# Mutating a minibinder against a Hymenobacter LytTR domain

The target is an HTH LytTR-type domain-containing protein from Hymenobacter, and the sequence used may be a single domain of it.

Target sequence: MRLAEVWLFEISGSYTQIYFDQHRPLIPRTLQHLEQRLDGRVFFRANRQQIINLNWVESIEPWFSNTLKIRLRGGPEVEVSRQQSGRFRELLSL

The binder is a helical miniprotein of 83 residues.

Starting design: HIYYIFLSPRDRRRILRRFRFRRFPPEVEREMERAGRRLFPKYRREYRKLRRRGASREEIRELYREYKQYFLMQLYFDVRRAA

Backbone model:
């Protein structure tokens, strides 16, 4: 499994579910732990439950209450929380 | 192009330099047009709401800056994908 092929990490009970290709393996690591180890230019903590791969982002649009809705390749949608929206904008500082 | 509402020449030059392009690839130009067509009607609707309730010029400027930022975010990812 290559990290470049992972498009989502998501909380699943006491585990983190990895989304890569058609596979959904579970690992006993927190999103906080993963966030500290993953390349922050590639992986971004979108909200409390999800880390996304920025290379899989297809579109971005405004969403309620100062949040953003991100669509990934293939159709999955992820909301960037209000807290994380500021960090997301800073990451893209153009 | 409708995207000129949100993309200044300075912004275009800055993004091209960051990703080392001389000009945007055709697929990025198409995505800029799509983004402008998607975002401008939403901006116009919010603009009209602010005007009807007598919003200040600063509130209107903030609305524009917000939608410009959404456009630039979309462009960033379109260029990143093409690079």
């Amino acid at each position: 499994m290559r990290l470049a092929e992972v498009w989502l990490f998501e909380i699943s009970g006491s585990y983190t579910q990895i989304y890569f290709d058609q596979h959904r393996p579970l690992i006993p690591r927190t999103l906080q732990h993963l966030e500290q180890r993953l390349d922050g230019r590639v992986f971004f903590r979108a909200n409390r439950q999800q880390i996304i791969n920025l290379n899989w982002v297809e579109s971005i649009e405004p969403w309620f209450s100062n949040t953003l809705k991100i669509r990934l390749r293939g159709g999955p949608e992820v909301e960037v929380s209000r807290q994380q929206s500021g960090r997301f904008r800073e990451l893209l500082s153009l | 192009h409708i995207y000129y509402i949100f993309l200044s020449p300075r912004d275009r030059r800055r993004i091209l330099r960051r990703f080392r392009f001389r000009r945007f690839p055709p697929e990025v130009e198409r995505e800029m047009e799509r983004a402008g067509r998607r975002l401008f009607p939403k901006y116009r609707r919010e603009y009209r709401k602010l005007r009807r309730r007598g919003a200040s010029r600063e509130e209107i400027r903030e609305l524009y800056r917000e939608y410009k930022q959404y456009f630039l975010m979309q462009l960033y990812f379109d260029v990143r994908r093409a690079a």

The site on the target spans helices, strands and loops. Leu54, Val57, Ile60, Leu68, Phe88, Leu92 and Leu94 supply hydrophobic surface, while the stretch from Glu58 to Pro62 offers backbone groups and acidic side chains. Arg41, Asn55 and Arg89 add further polar groups.

All structures and binding effects here are computed, not measured. Each trial mutates the best design so far and is compared with it.

## Trial 1: Met73 to Leu, Tyr76 to Phe, Phe77 to Tyr

All three mutations are in binder helix 4. Met73 lies against target Ile60, Leu68, Phe88, Arg89 and Leu92, and Tyr76 against Leu92. Phe77 meets target Leu54, Val57, Ile60, Phe88 and Leu92.

The variant ranks worse and cannot be placed reliably on the target. A branched leucine or an added hydroxyl may fit this hydrophobic patch poorly, but the effects are not separated.

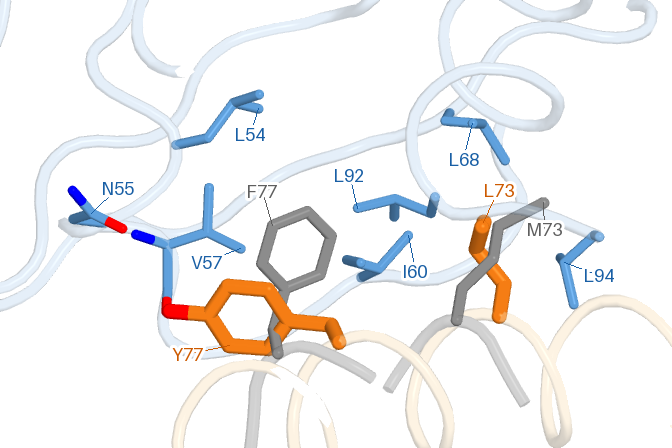
Met73 to Leu and Phe77 to Tyr near target Val57, Ile60 and Leu92, with old side chains gray, new ones orange and target residues blue. These views use one predicted model apiece and draw its polar contacts as dashes; the text follows the consensus of the predictions, so the two can differ.

## Trial 2: Tyr4 to Phe, Ser8 to Thr, Arg38 to Gln

Binder Tyr4, in helix 1, and Ser8, in a loop, make no consistent contact with the target. Arg38, in helix 3, only grazes target Ile60 and Glu61.

The ranking is essentially unchanged, and the mutations are not kept. The modelled complex is uncertain, but a neutral result fits residues that contribute little contact.

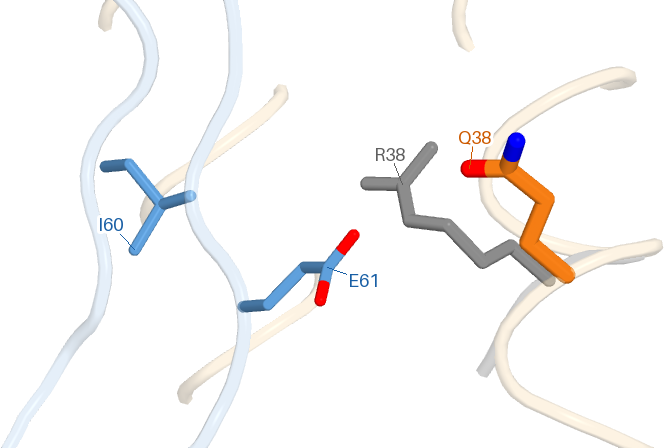
Arg38 to Gln beside target Ile60 and Glu61.

## Trial 3: Phe77 to Arg

This mutation replaces the binder ring that sits among target Leu54, Val57, Ile60, Phe88 and Leu92 with a long, charged side chain.

Binding is predicted to be weaker, and no dependable arrangement emerges. Burying a charge among nonpolar residues is the likely cost.

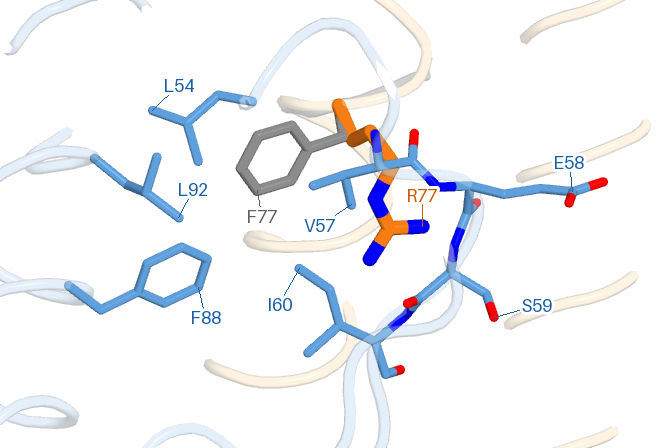
Phe77 to Arg, overlaid on the earlier pose, with target Leu54, Val57, Ile60, Phe88 and Leu92.

## Trial 4: Phe77 to Tyr

Here binder Phe77 keeps its ring and gains a hydroxyl, with no other mutation. Its neighbors are the same hydrophobic target residues, including Val57 and Ile60.

The change is computed to be unfavorable. The new contacts are unresolved, but the hydroxyl may lack room or a hydrogen-bond partner. This mutation could account for the result of trial 1.

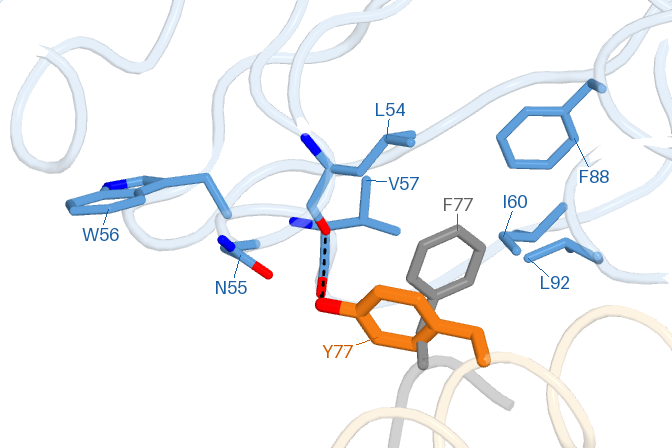
Phe77 to Tyr among target Leu54, Val57, Ile60, Phe88 and Leu92.

## Trial 5: Arg14 to Phe

Binder Arg14, in helix 2, only brushes target Leu94.

The variant ranks about level and is set aside. A ring could in principle cover a leucine, but the placement is too uncertain to show such a contact.

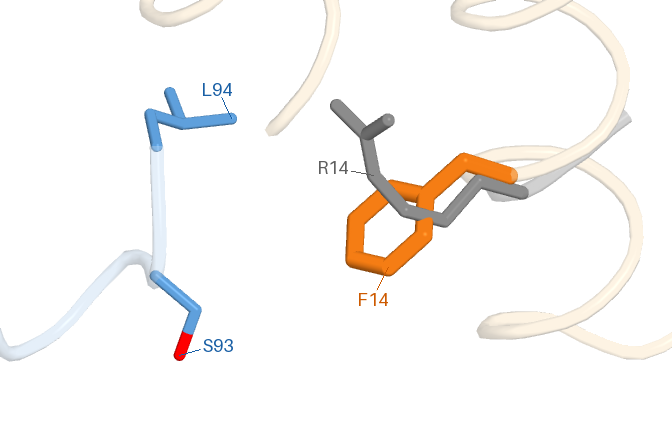
Arg14 to Phe near target Ser93 and Leu94.

## Trial 6: Arg18 to Lys, Lys42 to Pro, Phe77 to Trp

Binder Arg18, in helix 2, lightly touches target Leu91, Leu92 and Ser93. Lys42, in helix 3, forms a salt bridge with target Glu61, and Phe77 occupies the hydrophobic patch.

This combination is predicted to bind more weakly and yields no trustworthy complex. Proline may disrupt helix 3, and tryptophan may be too bulky for the patch; either could be responsible.

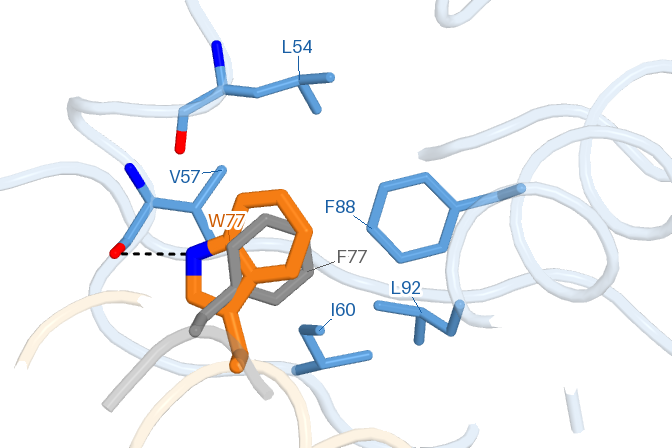
Phe77 to Trp with target Leu54, Val57, Ile60, Phe88 and Leu92.

## Trial 7: Leu39 to Ile, Asp78 to Asn, Arg81 to Phe

Binder Leu39, in helix 3, has marginal contact with target Pro62, as does Asp78, in helix 4, with target Glu58. Arg81 hydrogen-bonds to the backbone of target Val57.

The result ranks worse, with its position on the target unsettled. A phenylalanine side chain cannot donate that hydrogen bond, which is a plausible but unisolated cause.

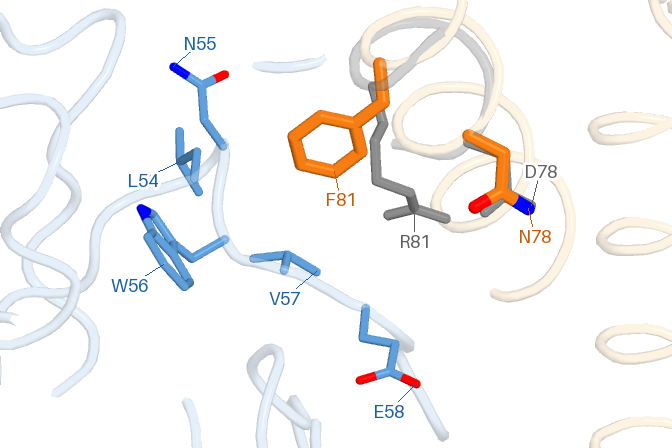
Arg81 to Phe and Asp78 to Asn near target Asn55, Val57 and Glu58.

## Trial 8: Met73 to Trp

The flexible side chain of binder Met73 lies among target Ile60, Leu68, Phe88, Arg89 and Leu92.

Tryptophan is computed to be unfavorable here. With no reliable structure to inspect, crowding by the rigid rings is only an inference, but hydrophobic character alone appears insufficient.

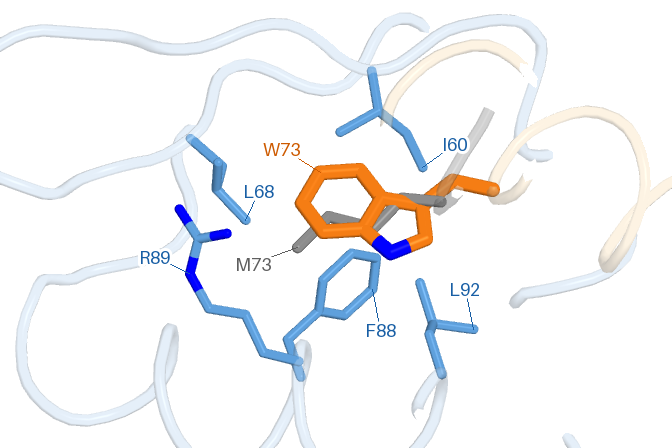
Met73 to Trp among target Ile60, Leu68, Phe88, Arg89 and Leu92.

## Trial 9: Lys42 to Gln

This mutation removes the charge that binder Lys42 pairs with target Glu61.

Predicted binding is about the same, so lysine stays. Gln42 loses the salt bridge and only skims target Pro62. The ion pair seems to add little, perhaps because water competes for both charges.

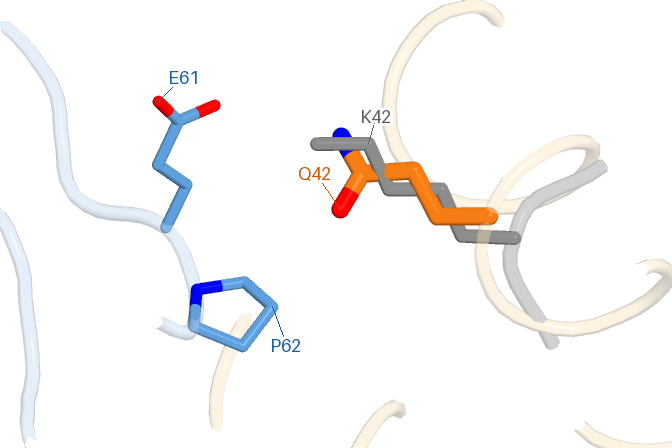
Lys42 to Gln beside target Glu61 and Pro62.

## Trial 10: Tyr70 to Met, Phe77 to Tyr, Arg81 to Ala

In binder helix 4, Tyr70 rests against target Pro62 and Leu68, Phe77 sits in the hydrophobic patch, and Arg81 bonds to the backbone of target Val57.

Together the mutations rank worse and leave the binding mode in doubt. Tyr77 is already unfavorable alone, so little can be concluded about Met70 or Ala81.

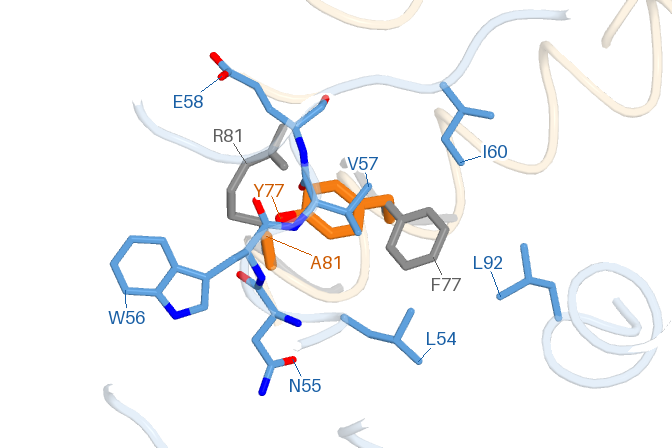
Phe77 to Tyr and Arg81 to Ala, overlaid on the earlier pose, near target Asn55, Val57, Ile60 and Leu92.

## Trial 11: Arg14 to Ile, Met73 to Arg, Gln74 to Tyr

Binder Arg14 grazes target Leu94, and Met73 contacts the surface around target Phe88 and Leu92. Gln74, in helix 4, hydrogen-bonds to the backbone of target Glu58 and Ile60 and leans against Ser59.

The variant is predicted to bind more weakly and has no well-defined placement. A charge in hydrophobic surroundings and the loss of the glutamine amide could both contribute.

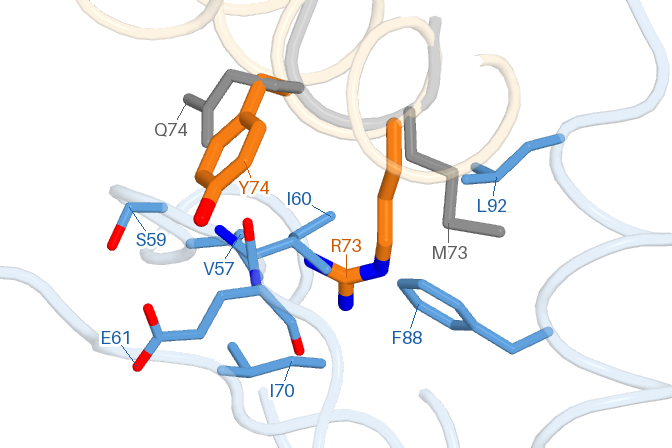
Met73 to Arg and Gln74 to Tyr, overlaid on the earlier pose, with target Ser59, Ile60, Phe88 and Leu92.

## Trial 12: Tyr70 to Val

A small, branched side chain replaces the binder ring that contacts target Pro62 and Leu68.

This design is predicted to bind more tightly and becomes the best design so far. Val70 nestles against target Ile60, Glu61 and Pro62. Binder Glu66 and Tyr67 now also reach Pro62, and binder Arg38 gains a salt bridge with Glu61. Removing bulk probably lets the helices settle more closely against this strand.

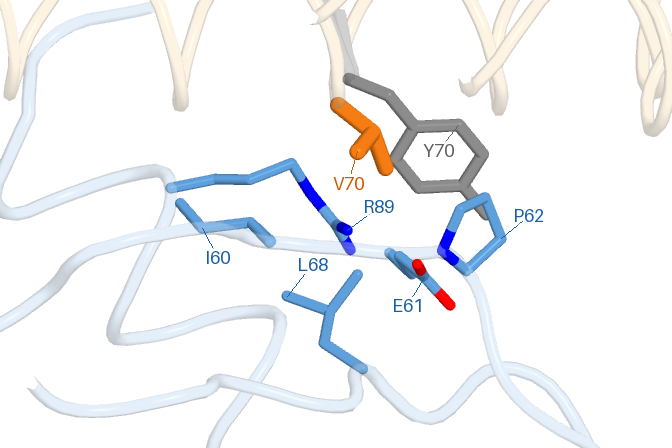
Tyr70 to Val with target Ile60, Glu61, Pro62 and Leu68.

## Trial 13: Gln74 to Leu

In the Val70 design, binder Gln74 still bonds to the backbone of target Glu58 and Ile60 and touches Ser59.

Leucine ranks far worse, and the complex can no longer be modelled with confidence. It is similar to glutamine in size but has no amide, so it probably leaves the target's backbone groups covered and without partners.

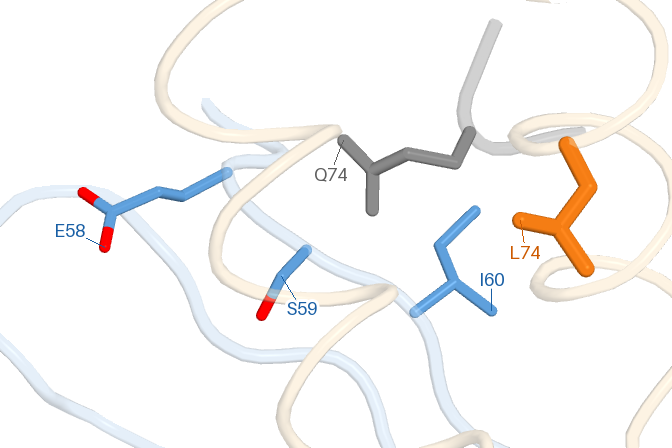
Gln74 to Leu, overlaid on the earlier pose, beside target Glu58, Ser59 and Ile60.

## Trial 14: Arg18 to Lys

Binder Arg18 now donates a hydrogen bond to the backbone of target Leu92. Lysine retains the positive charge.

The swap is computed to be roughly neutral and is not adopted. Lys18 has only slight contact with target Leu92 and Ser93, and the salt bridge from binder Arg38 to target Glu61 also disappears. Neither interaction seems essential.

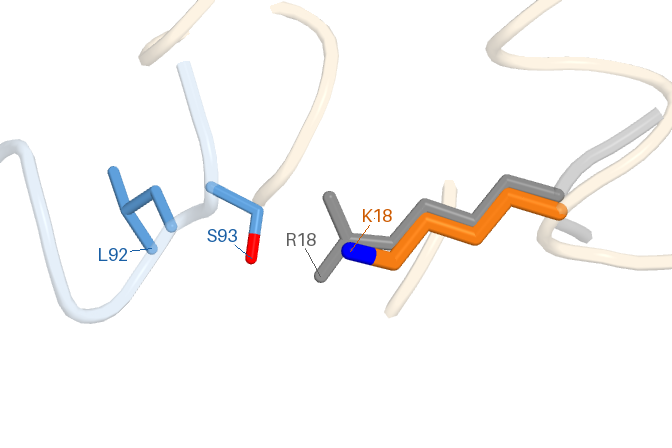
Arg18 to Lys near target Leu92 and Ser93.

## Trial 15: Arg38 to Met, Glu66 to Gln, Phe77 to Leu

Binder Arg38 bonds to the backbone of target Ile60 and pairs with Glu61. In helix 4, Glu66 lies against target Pro62, while Phe77 contacts target Leu54, Val57, Ile60, Phe88 and Leu92.

The variant ranks far better, and all three mutations join Val70 in the best design so far. Met38 rests on target Ser59, Gln66 lightly touches target Asn66 and Arg89, and Leu77 meets target Val57 and Leu92. Binder Met73 loses contact with target Leu68, but helix 2 engages target Leu94, through a backbone hydrogen bond from Arg14 and nonpolar contacts from Ile15 and Phe19.

Unlike the earlier replacements at position 77, leucine is both smaller than phenylalanine and entirely nonpolar, which may let the binder reseat. No single mutation can be given the credit.

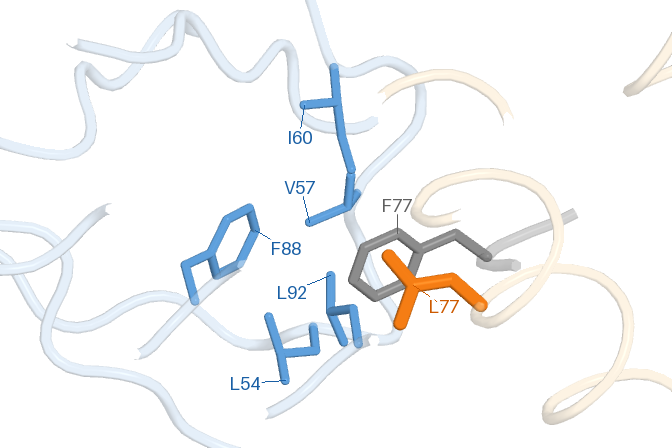
Phe77 to Leu among target Leu54, Val57, Ile60, Phe88 and Leu92.

## Trial 16: Leu39 to Tyr, Glu62 to Arg, Gln69 to Ser

Binder Leu39 now lies against target Glu61. In helix 4, Glu62 has no lasting target contact, while Gln69 runs alongside target Arg89 and hydrogen-bonds to it.

The set is computed to be unfavorable and is dropped. Tyr39 contacts target Ile60 and bonds to its backbone, Arg62 finds no steady partner, and Ser69 hardly reaches Arg89. Binder Met73 regains target Leu68, and Arg14 lies against target Leu94. However, binder Arg14 and Arg18 lose their backbone bonds to target Leu94 and Ser93, and Phe19 leaves Leu94. The losses there and at Arg89 may outweigh the new contacts.

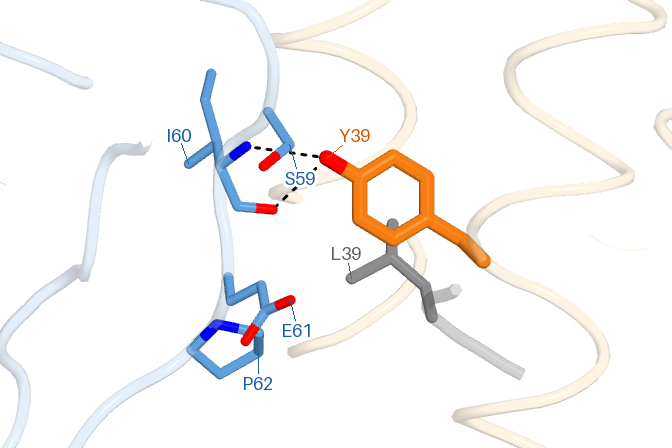
Leu39 to Tyr beside target Ser59, Ile60, Glu61 and Pro62.

## Trial 17: Gln74 to Leu

In the design carrying Met38, Gln66, Val70 and Leu77, binder Gln74 hydrogen-bonds to the backbone of target Ile60.

Leucine is again predicted to bind far more weakly, with no credible placement. The same result in two backgrounds suggests that this strand needs a polar partner.

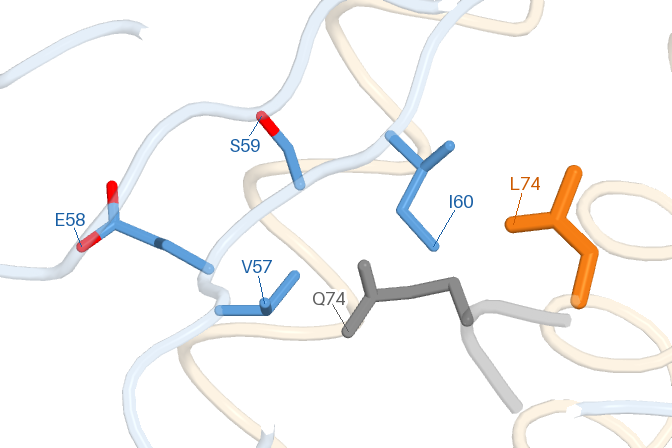
Gln74 to Leu, overlaid on the earlier pose, near target Val57, Glu58, Ser59 and Ile60.

## The overall best design

The best design comes from trial 15 and carries Arg38 to Met, Glu66 to Gln, Tyr70 to Val and Phe77 to Leu. It ranks far better than the start, and its interface is predicted with confidence.

Final design: HIYYIFLSPRDRRRILRRFRFRRFPPEVEREMERAGRMLFPKYRREYRKLRRRGASREEIRELYRQYKQVFLMQLYLDVRRAA

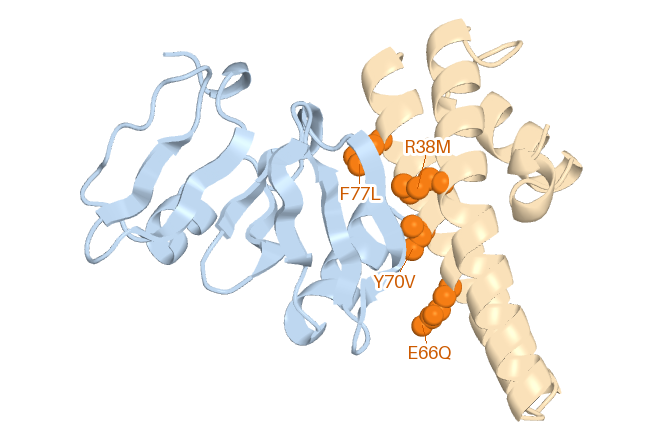
The whole final complex, with the target pale blue, the binder pale orange and side chains that differ from the start as orange spheres.

## What this target wants from a binder

The predictions favor a helix 4 with modestly sized hydrophobic side chains: binder Val70 against target Ile60 to Pro62, Met73 against Phe88, Arg89 and Leu92, and Leu77 against Val57 and Leu92. Valine is supported by a single mutation, whereas Leu77 is supported only together with Met38 and Gln66. Target Leu94 is covered by binder Ile15, Phe19, Leu72, Leu75 and Tyr76.

Among polar contacts, the clearest preference is for binder Gln74 facing the backbone of target Ile60. The final model also has binder Gln69 bonded to target Arg89, and binder Arg80 and Arg81 bonded around target Asn55, though none is tested alone. Binder Lys42 and Arg18 tolerate the single substitutions tried, and salt bridges to target Glu61 appear dispensable individually.

The predictions disfavor tryptophan at binder position 73, arginine or tyrosine at 77 and, most strongly, leucine at 74. They point toward compact nonpolar side chains on the hydrophobic patch, with a hydrogen-bonding partner kept for the target's strand backbone.